Student: The target is a PqqD family protein from Alphaproteobacteria.

Target sequence: MTETFLQTAEPNCSAEEFDGELVAINLETGIYFSIKASGAAIWADLNAGHSIETIRALASARGDLAVATDSFIQQLQDHGLMRRVDSAAVPSTAPSFAAFTDAVDLPELESFGDMQSLLLLDPVHEVDAEVGWPLAKKD

Starting minibinder: SALRRRRLEVERKLDAAGKVYKIVDRRLREAEAAGSDPDRIETVRDKLKKVELRMRLHRIEIAQLREAEAEEAAAQ

A model of the two together, with the target as the first chain:
């Protein structure tokens, strides 16, 4: 079995849903993301134990959906929002993403770095003026 | 108009900042309840203060843009 499984990258990633919008933040970088509709369904399905391969199979219904879905899943990993796990529970329900294969909506990860600079310019801790992301440069 | 487009952009940023505030606030309360490292708790508190400041600045800018939009409309 060569299926790949992802889960929310806790504890560094935190996410909550607000009226159909999922907002995820990487708490170590201060970069946050907005994920809507089909993207939020993919997020939930992955956390429920559906494989990347299952999600891609559903996305293959349309070429534009397939491309957007592949990009979205890669970005979740690249931004440290989700990570690979070795074991997965058998999902108890069908993938929620199945409802979006006919929708105009495409999964998208919208990133916001506008608060990263603000969060790193802490007046109390600003004595090390080059403190910023990435952390390794600080030392 | 350019003013309206800018105001809508700032409104979107305010909305996003409010959601970030709720997420970070939840993590702070969880860390406090768990008796986490005091330095970590202070760092998160400082992040919340900065998000609140950003939100206040956005509200001020939105009010200024609304006023400028009204002046522009009256001049036309």

All structures and binding outcomes here are computed predictions, not measurements.

Is predicted binding impaired by the binder mutation I23->Y?

Tutor: Yes, impaired. I23 in helix 1 rests against the target's strand residues S14, E16, F18 and V23. With tyrosine, the binder cannot be placed reliably, perhaps because the ring is too bulky.

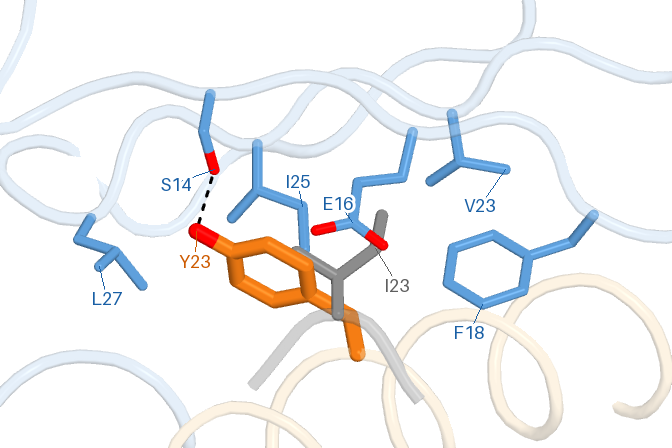
I23->Y near target S14, E16, F18 and V23, with the old side chain gray, the new one orange and target residues blue. In every panel, a dashed line is a polar contact in that particular model; some don't hold up in repeat predictions, and the text doesn't count them.

Student: Which way does K19->W move predicted binding?

Tutor: Downward. K19, also in helix 1, lies against target F18 and V23 and forms a salt bridge with E21. Tryptophan cannot supply that charge, and no dependable pose emerges.

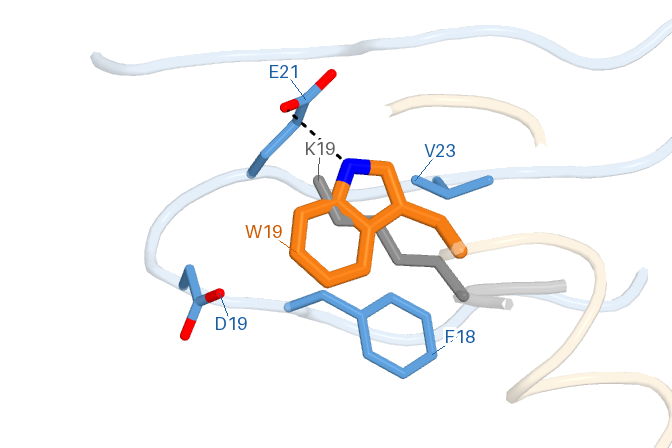
K19->W near target F18, E21 and V23.

Student: Is the A17->L variant predicted to bind more strongly?

Tutor: Yes, far more strongly, making it the best design so far. Alanine at this helix 1 position touches only target M115, while leucine also reaches Y32, probably filling a hydrophobic gap. Binder R12, K13 and A16 also gain contact with target F112.

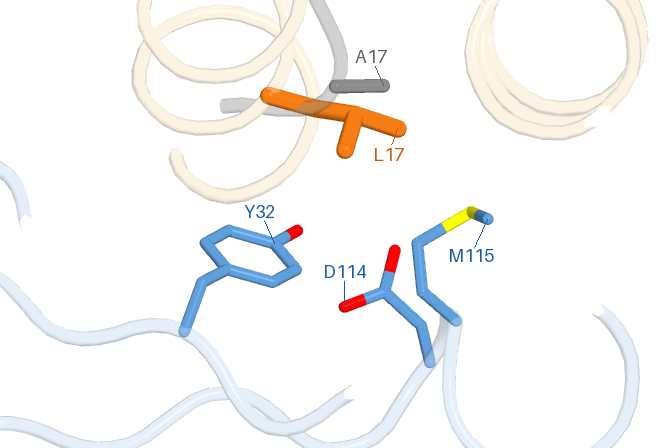
A17->L near target Y32 and M115.

Student: With L17 in place, does R12->I impair predicted binding?

Tutor: Yes, severely. Isoleucine keeps this helix 1 contact with target F112 but loses arginine's salt bridge to target E110, suggesting that packing alone is insufficient here.

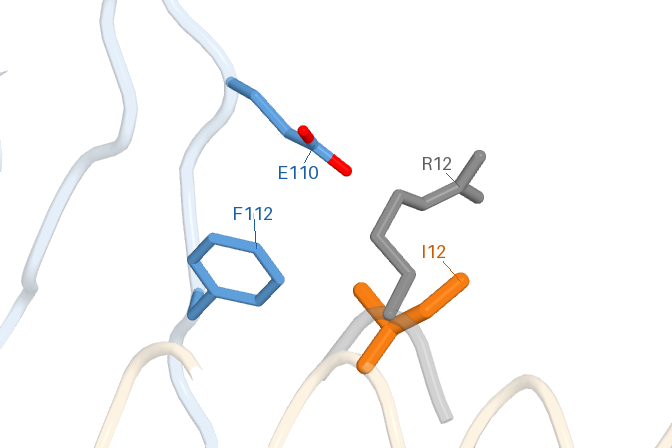
R12->I near target E110 and F112.

Student: In which direction does L17->F take modelled binding?

Tutor: Sharply downward. Phenylalanine keeps target M115 but trades Y32 for L118. The binder shifts, and its K13 and A16 leave target F112. The rigid ring seems a poor fit for leucine's space.

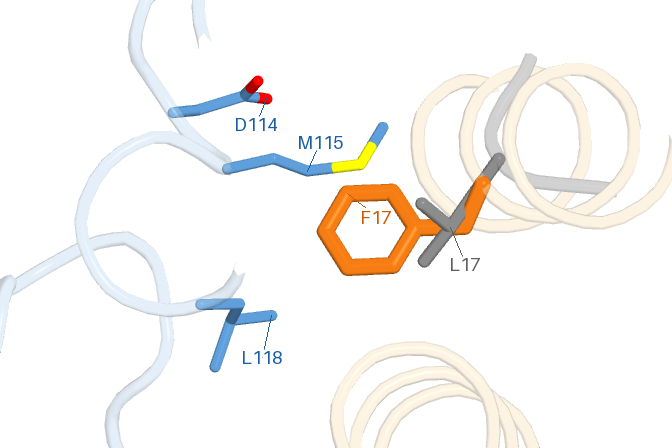
L17->F near target M115 and L118, with the old binder superimposed on the new pose.

Student: Is R54->E expected to strengthen binding?

Tutor: No, it appears to weaken it. R54 in helix 2 hydrogen-bonds to the backbone of target D114 and leans on M115 and L118. Glutamate retains the packing but loses the bond, and its negative charge probably repels D114.

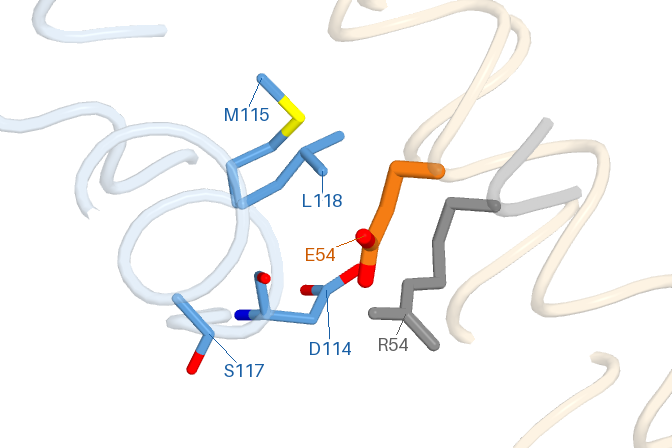
R54->E near target D114, M115 and L118.

Student: Does predicted binding suffer with I23->K?

Tutor: Yes, greatly. In the best design so far, I23 covers target S14, A15, E16, F18 and V23. Lysine yields no reliable pose, despite the acidic E16 nearby. Taken with tyrosine, this suggests the site prefers a compact hydrophobic side chain.

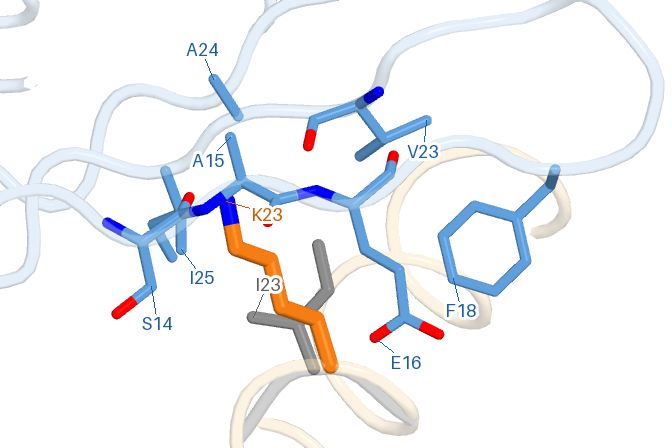
I23->K near target S14, E16, F18 and V23, with the variant superimposed on the earlier pose.

Student: What direction is predicted for R27->F?

Tutor: Steeply downward. R27 in helix 1 hydrogen-bonds to target S14 and the backbone of P11. Phenylalanine can make neither bond and touches only target L27. Binder K47 and K50 also lose hydrogen bonds to the target backbone, which may add to the cost.

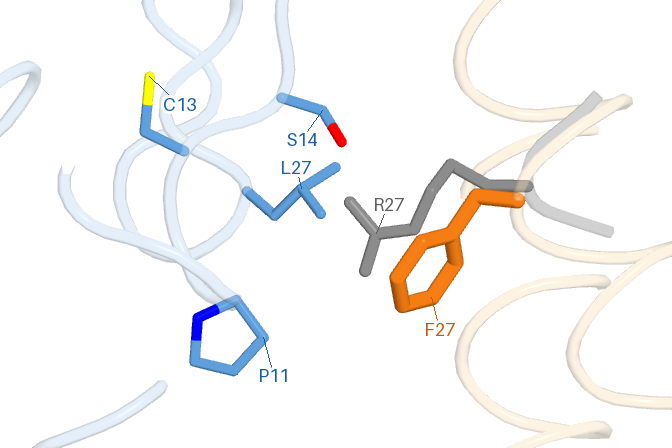
R27->F near target P11, S14 and L27.

Student: Is the K22->R variant predicted to bind more tightly?

Tutor: No, it appears comparable, so K22 stays. Both side chains reach from helix 1 to target F18, and their long, positively charged arms seem interchangeable here.

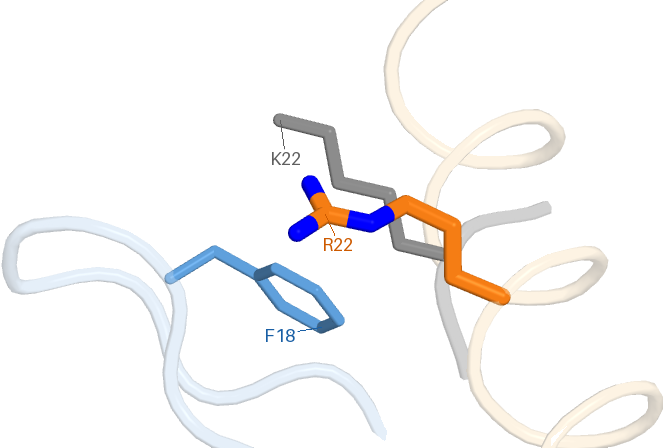
K22->R near target F18.

Student: Is modelled binding impaired by K13->E?

Tutor: Yes, impaired. This helix 1 position keeps its backbone hydrogen bond to target Y32 and its contact with F112. However, glutamate also meets target D114, so repulsion is a likely cause, as with R54->E.

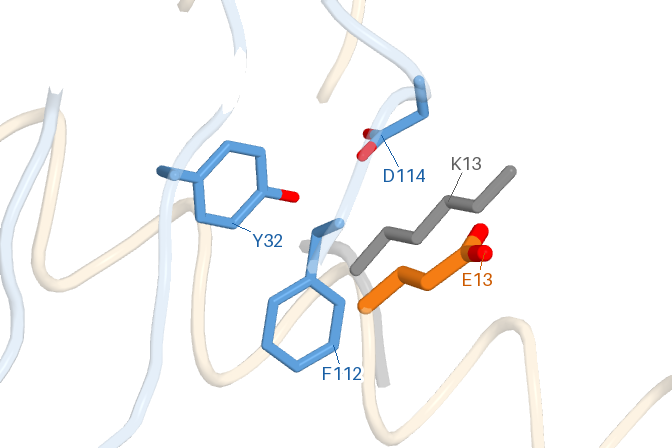
K13->E near target Y32, F112 and D114.

Student: Which way does predicted binding go with L17->Y?

Tutor: Far downward. Tyrosine gains a hydrogen bond to target D114 but loses Y32. As with phenylalanine, the pose shifts and binder K13 and A16 leave target F112. The new bond apparently cannot compensate for an ill-fitting ring.

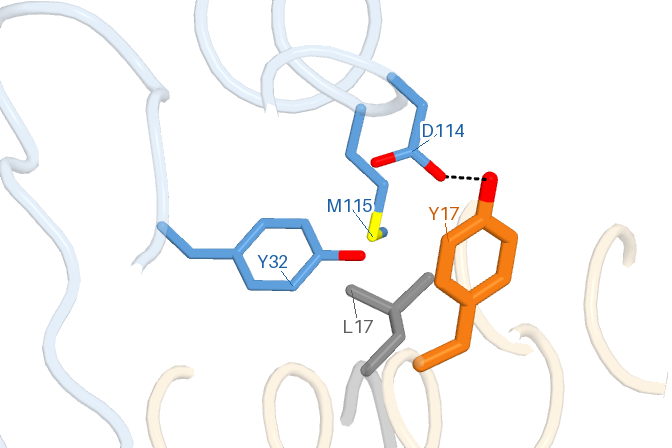
L17->Y near target Y32, D114 and M115, with the old binder superimposed on the new pose.

Student: Should we expect stronger binding from K22->G?

Tutor: No, it is predicted to be much weaker. Glycine gives up target F18, and over in helix 2, K47 and K50 lose contact with target L119 and L118, respectively. Glycine's flexibility may also destabilize helix 1.

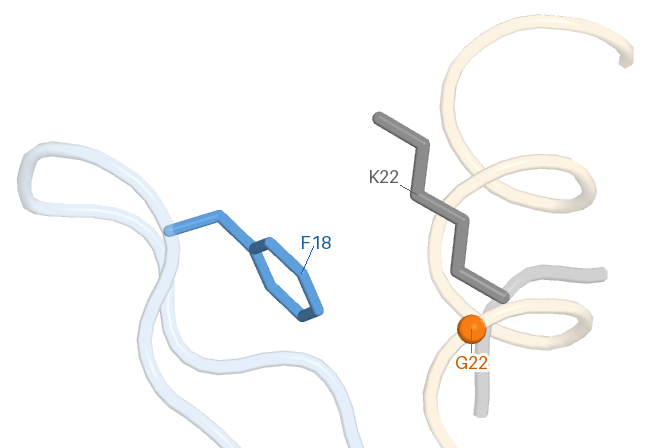
K22->G near target F18.

Student: Does K19->S harm predicted binding?

Tutor: Yes, badly. Serine still touches target F18 and V23, but the salt bridge to E21 disappears. Binder V20 also loses target I25, and binder K47 and K50 lose their bonds to the target backbone. The charge pair may help seat the whole binder.

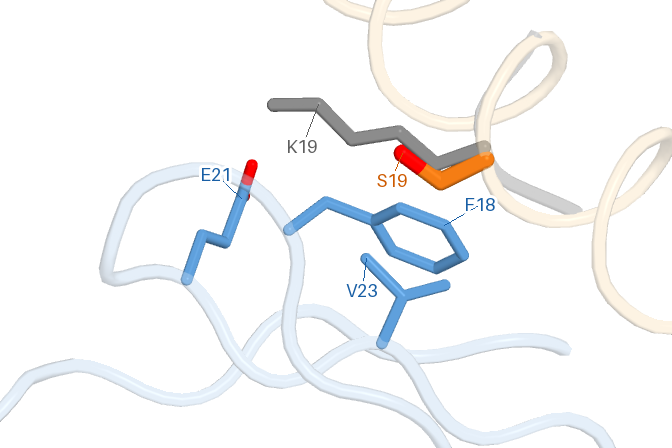
K19->S near target F18, E21 and V23.

Student: And the direction for K19->N?

Tutor: Downward: predicted binding deteriorates greatly. Asparagine likewise keeps target F18 and V23 without the E21 salt bridge, and binder V20 again loses target I25. Polarity seems no substitute for lysine's charge and reach.

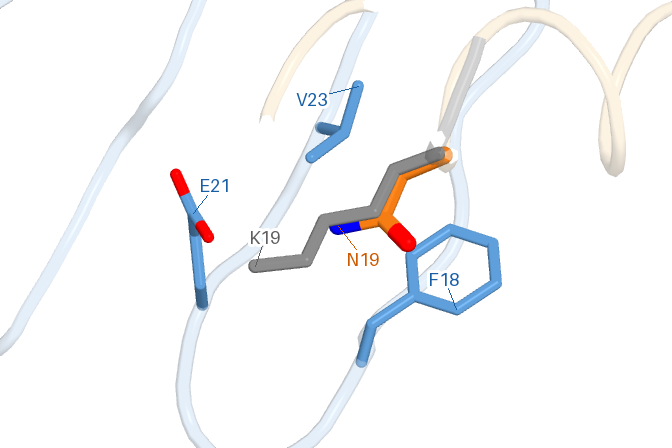
K19->N near target F18, E21 and V23.

Student: Is the K47->F variant predicted to bind more strongly?

Tutor: Yes, and it becomes the best design so far. K47 in helix 2 touches target L27 and L119 and hydrogen-bonds to the L27 backbone. Phenylalanine gives up that bond but keeps both contacts and adds target I25 and M115. This hydrophobic patch plausibly suits a ring better than a charge. Binder R54 also gains a hydrogen bond to target S117, while binder K50 loses one to the backbone of target L121.

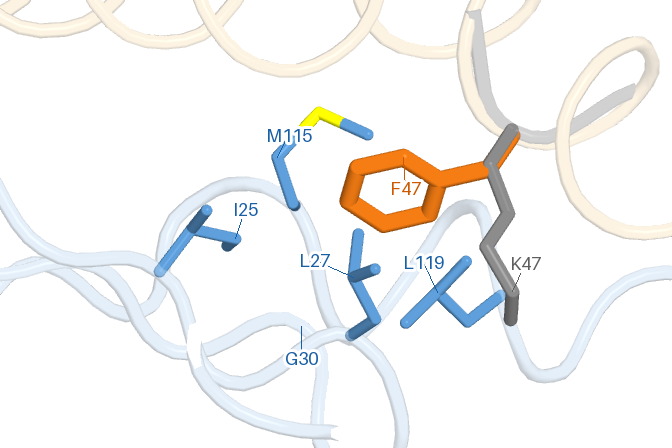
K47->F near target I25, L27, M115 and L119, with the old binder superimposed on the new pose.

Student: With L17 and F47 carried forward, does A16->L impair predicted binding?

Tutor: Not at all; it's enhanced, and this is now the best design so far. Leucine in helix 1 keeps alanine's contacts with target Y32 and F112 and extends to S34. Fuller packing probably outweighs two losses: binder R12's contact with target F112, and binder R54's bond to target S117.

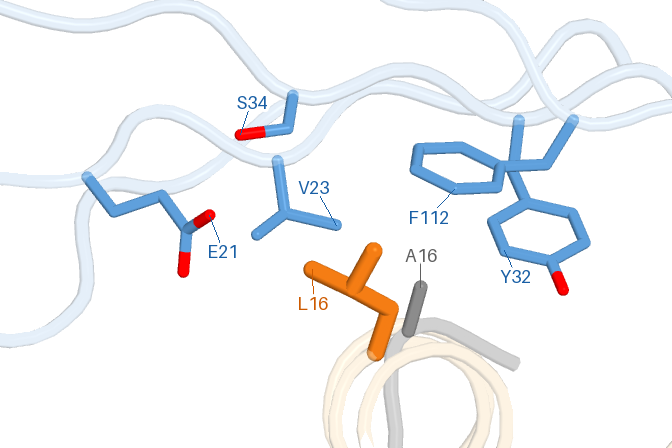
A16->L near target Y32, S34 and F112.

Student: On that design, which way does D46->E move predicted binding?

Tutor: Neither way appreciably, so D46 stays. This helix 2 aspartate sits near the similarly charged target D128, whereas glutamate makes no lasting contact. Any repulsion relieved seems to matter little.

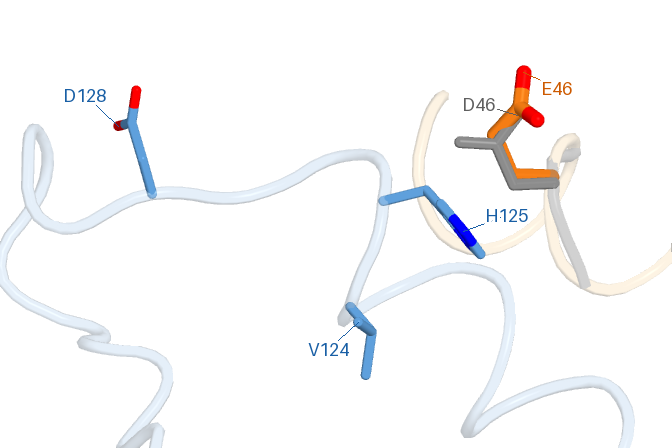
D46->E near target V124, H125 and D128.

Student: Is K19->T expected to bind more strongly?

Tutor: No, it appears to bind more weakly. Threonine retains target F18 and V23 but loses the E21 salt bridge, and binder K22 slips off target F18. Binder D15 no longer sits near the like charge of target E21, but that apparently does not compensate.

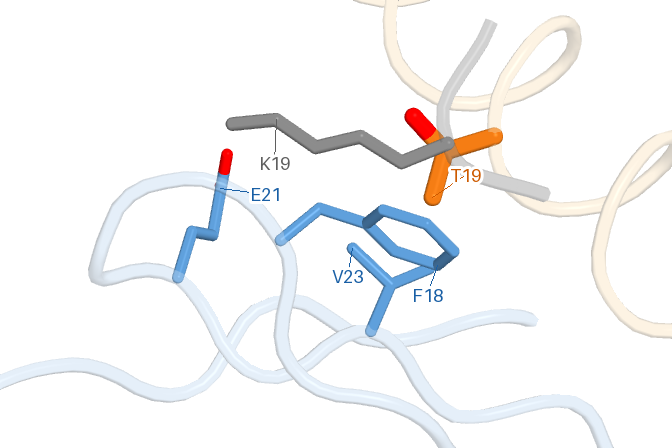
K19->T near target F18, E21 and V23.

Student: Is predicted binding impaired by R26->V?

Tutor: No, it's preserved, though without a gain R26 stays. Arginine in helix 1 forms a salt bridge with target E16, while valine has no consistent target partner. The contacts don't explain why this bridge is dispensable.

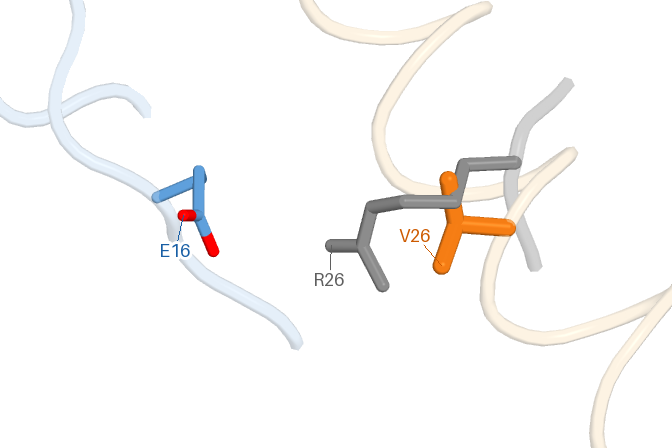
R26->V near target E16.

Student: Which design is best overall?

Tutor: The one carrying A16->L + A17->L + K47->F. It is predicted to bind far better than the starting design, with a confidently modelled interface.

Its sequence: SALRRRRLEVERKLDLLGKVYKIVDRRLREAEAAGSDPDRIETVRDFLKKVELRMRLHRIEIAQLREAEAEEAAAQ

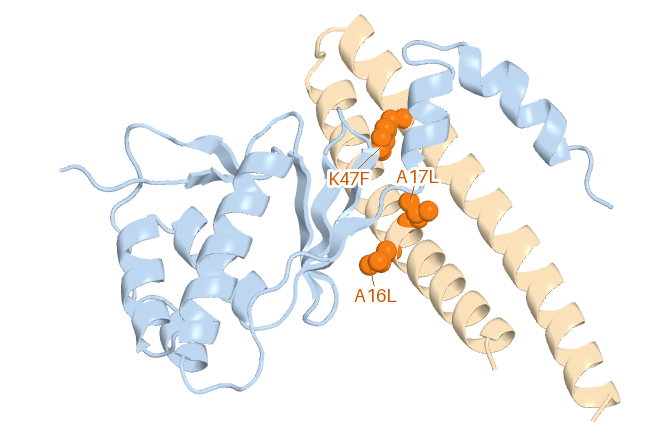
The final complex, with the target pale blue, the binder pale orange and side chains that differ from the start as orange spheres.

Student: What does this target want from a binder?

Tutor: The predictions favor well-fitted hydrophobic side chains at the center. On helix 1, that means leucines at 16 and 17 against the target's Y32, F112 and M115 patch, and isoleucine at 23 against target F18 and V23. On helix 2, phenylalanine at 47 covers target I25, L27, M115 and L119.

Around that center, they favor long, positively charged side chains: binder R12 and K19 for salt bridges to target E110 and E21, binder R27 and R54 for hydrogen bonds to target S14 and the D114 backbone, and lysine or arginine at 22 against target F18. Binder positions 26 and 46 appear more tolerant.

They disfavor aromatic rings at binder position 17, tyrosine or lysine at 23, glycine at 22, uncharged replacements at 12, 19 or 27, and glutamate at 13 or 54, beside the target's acidic D114.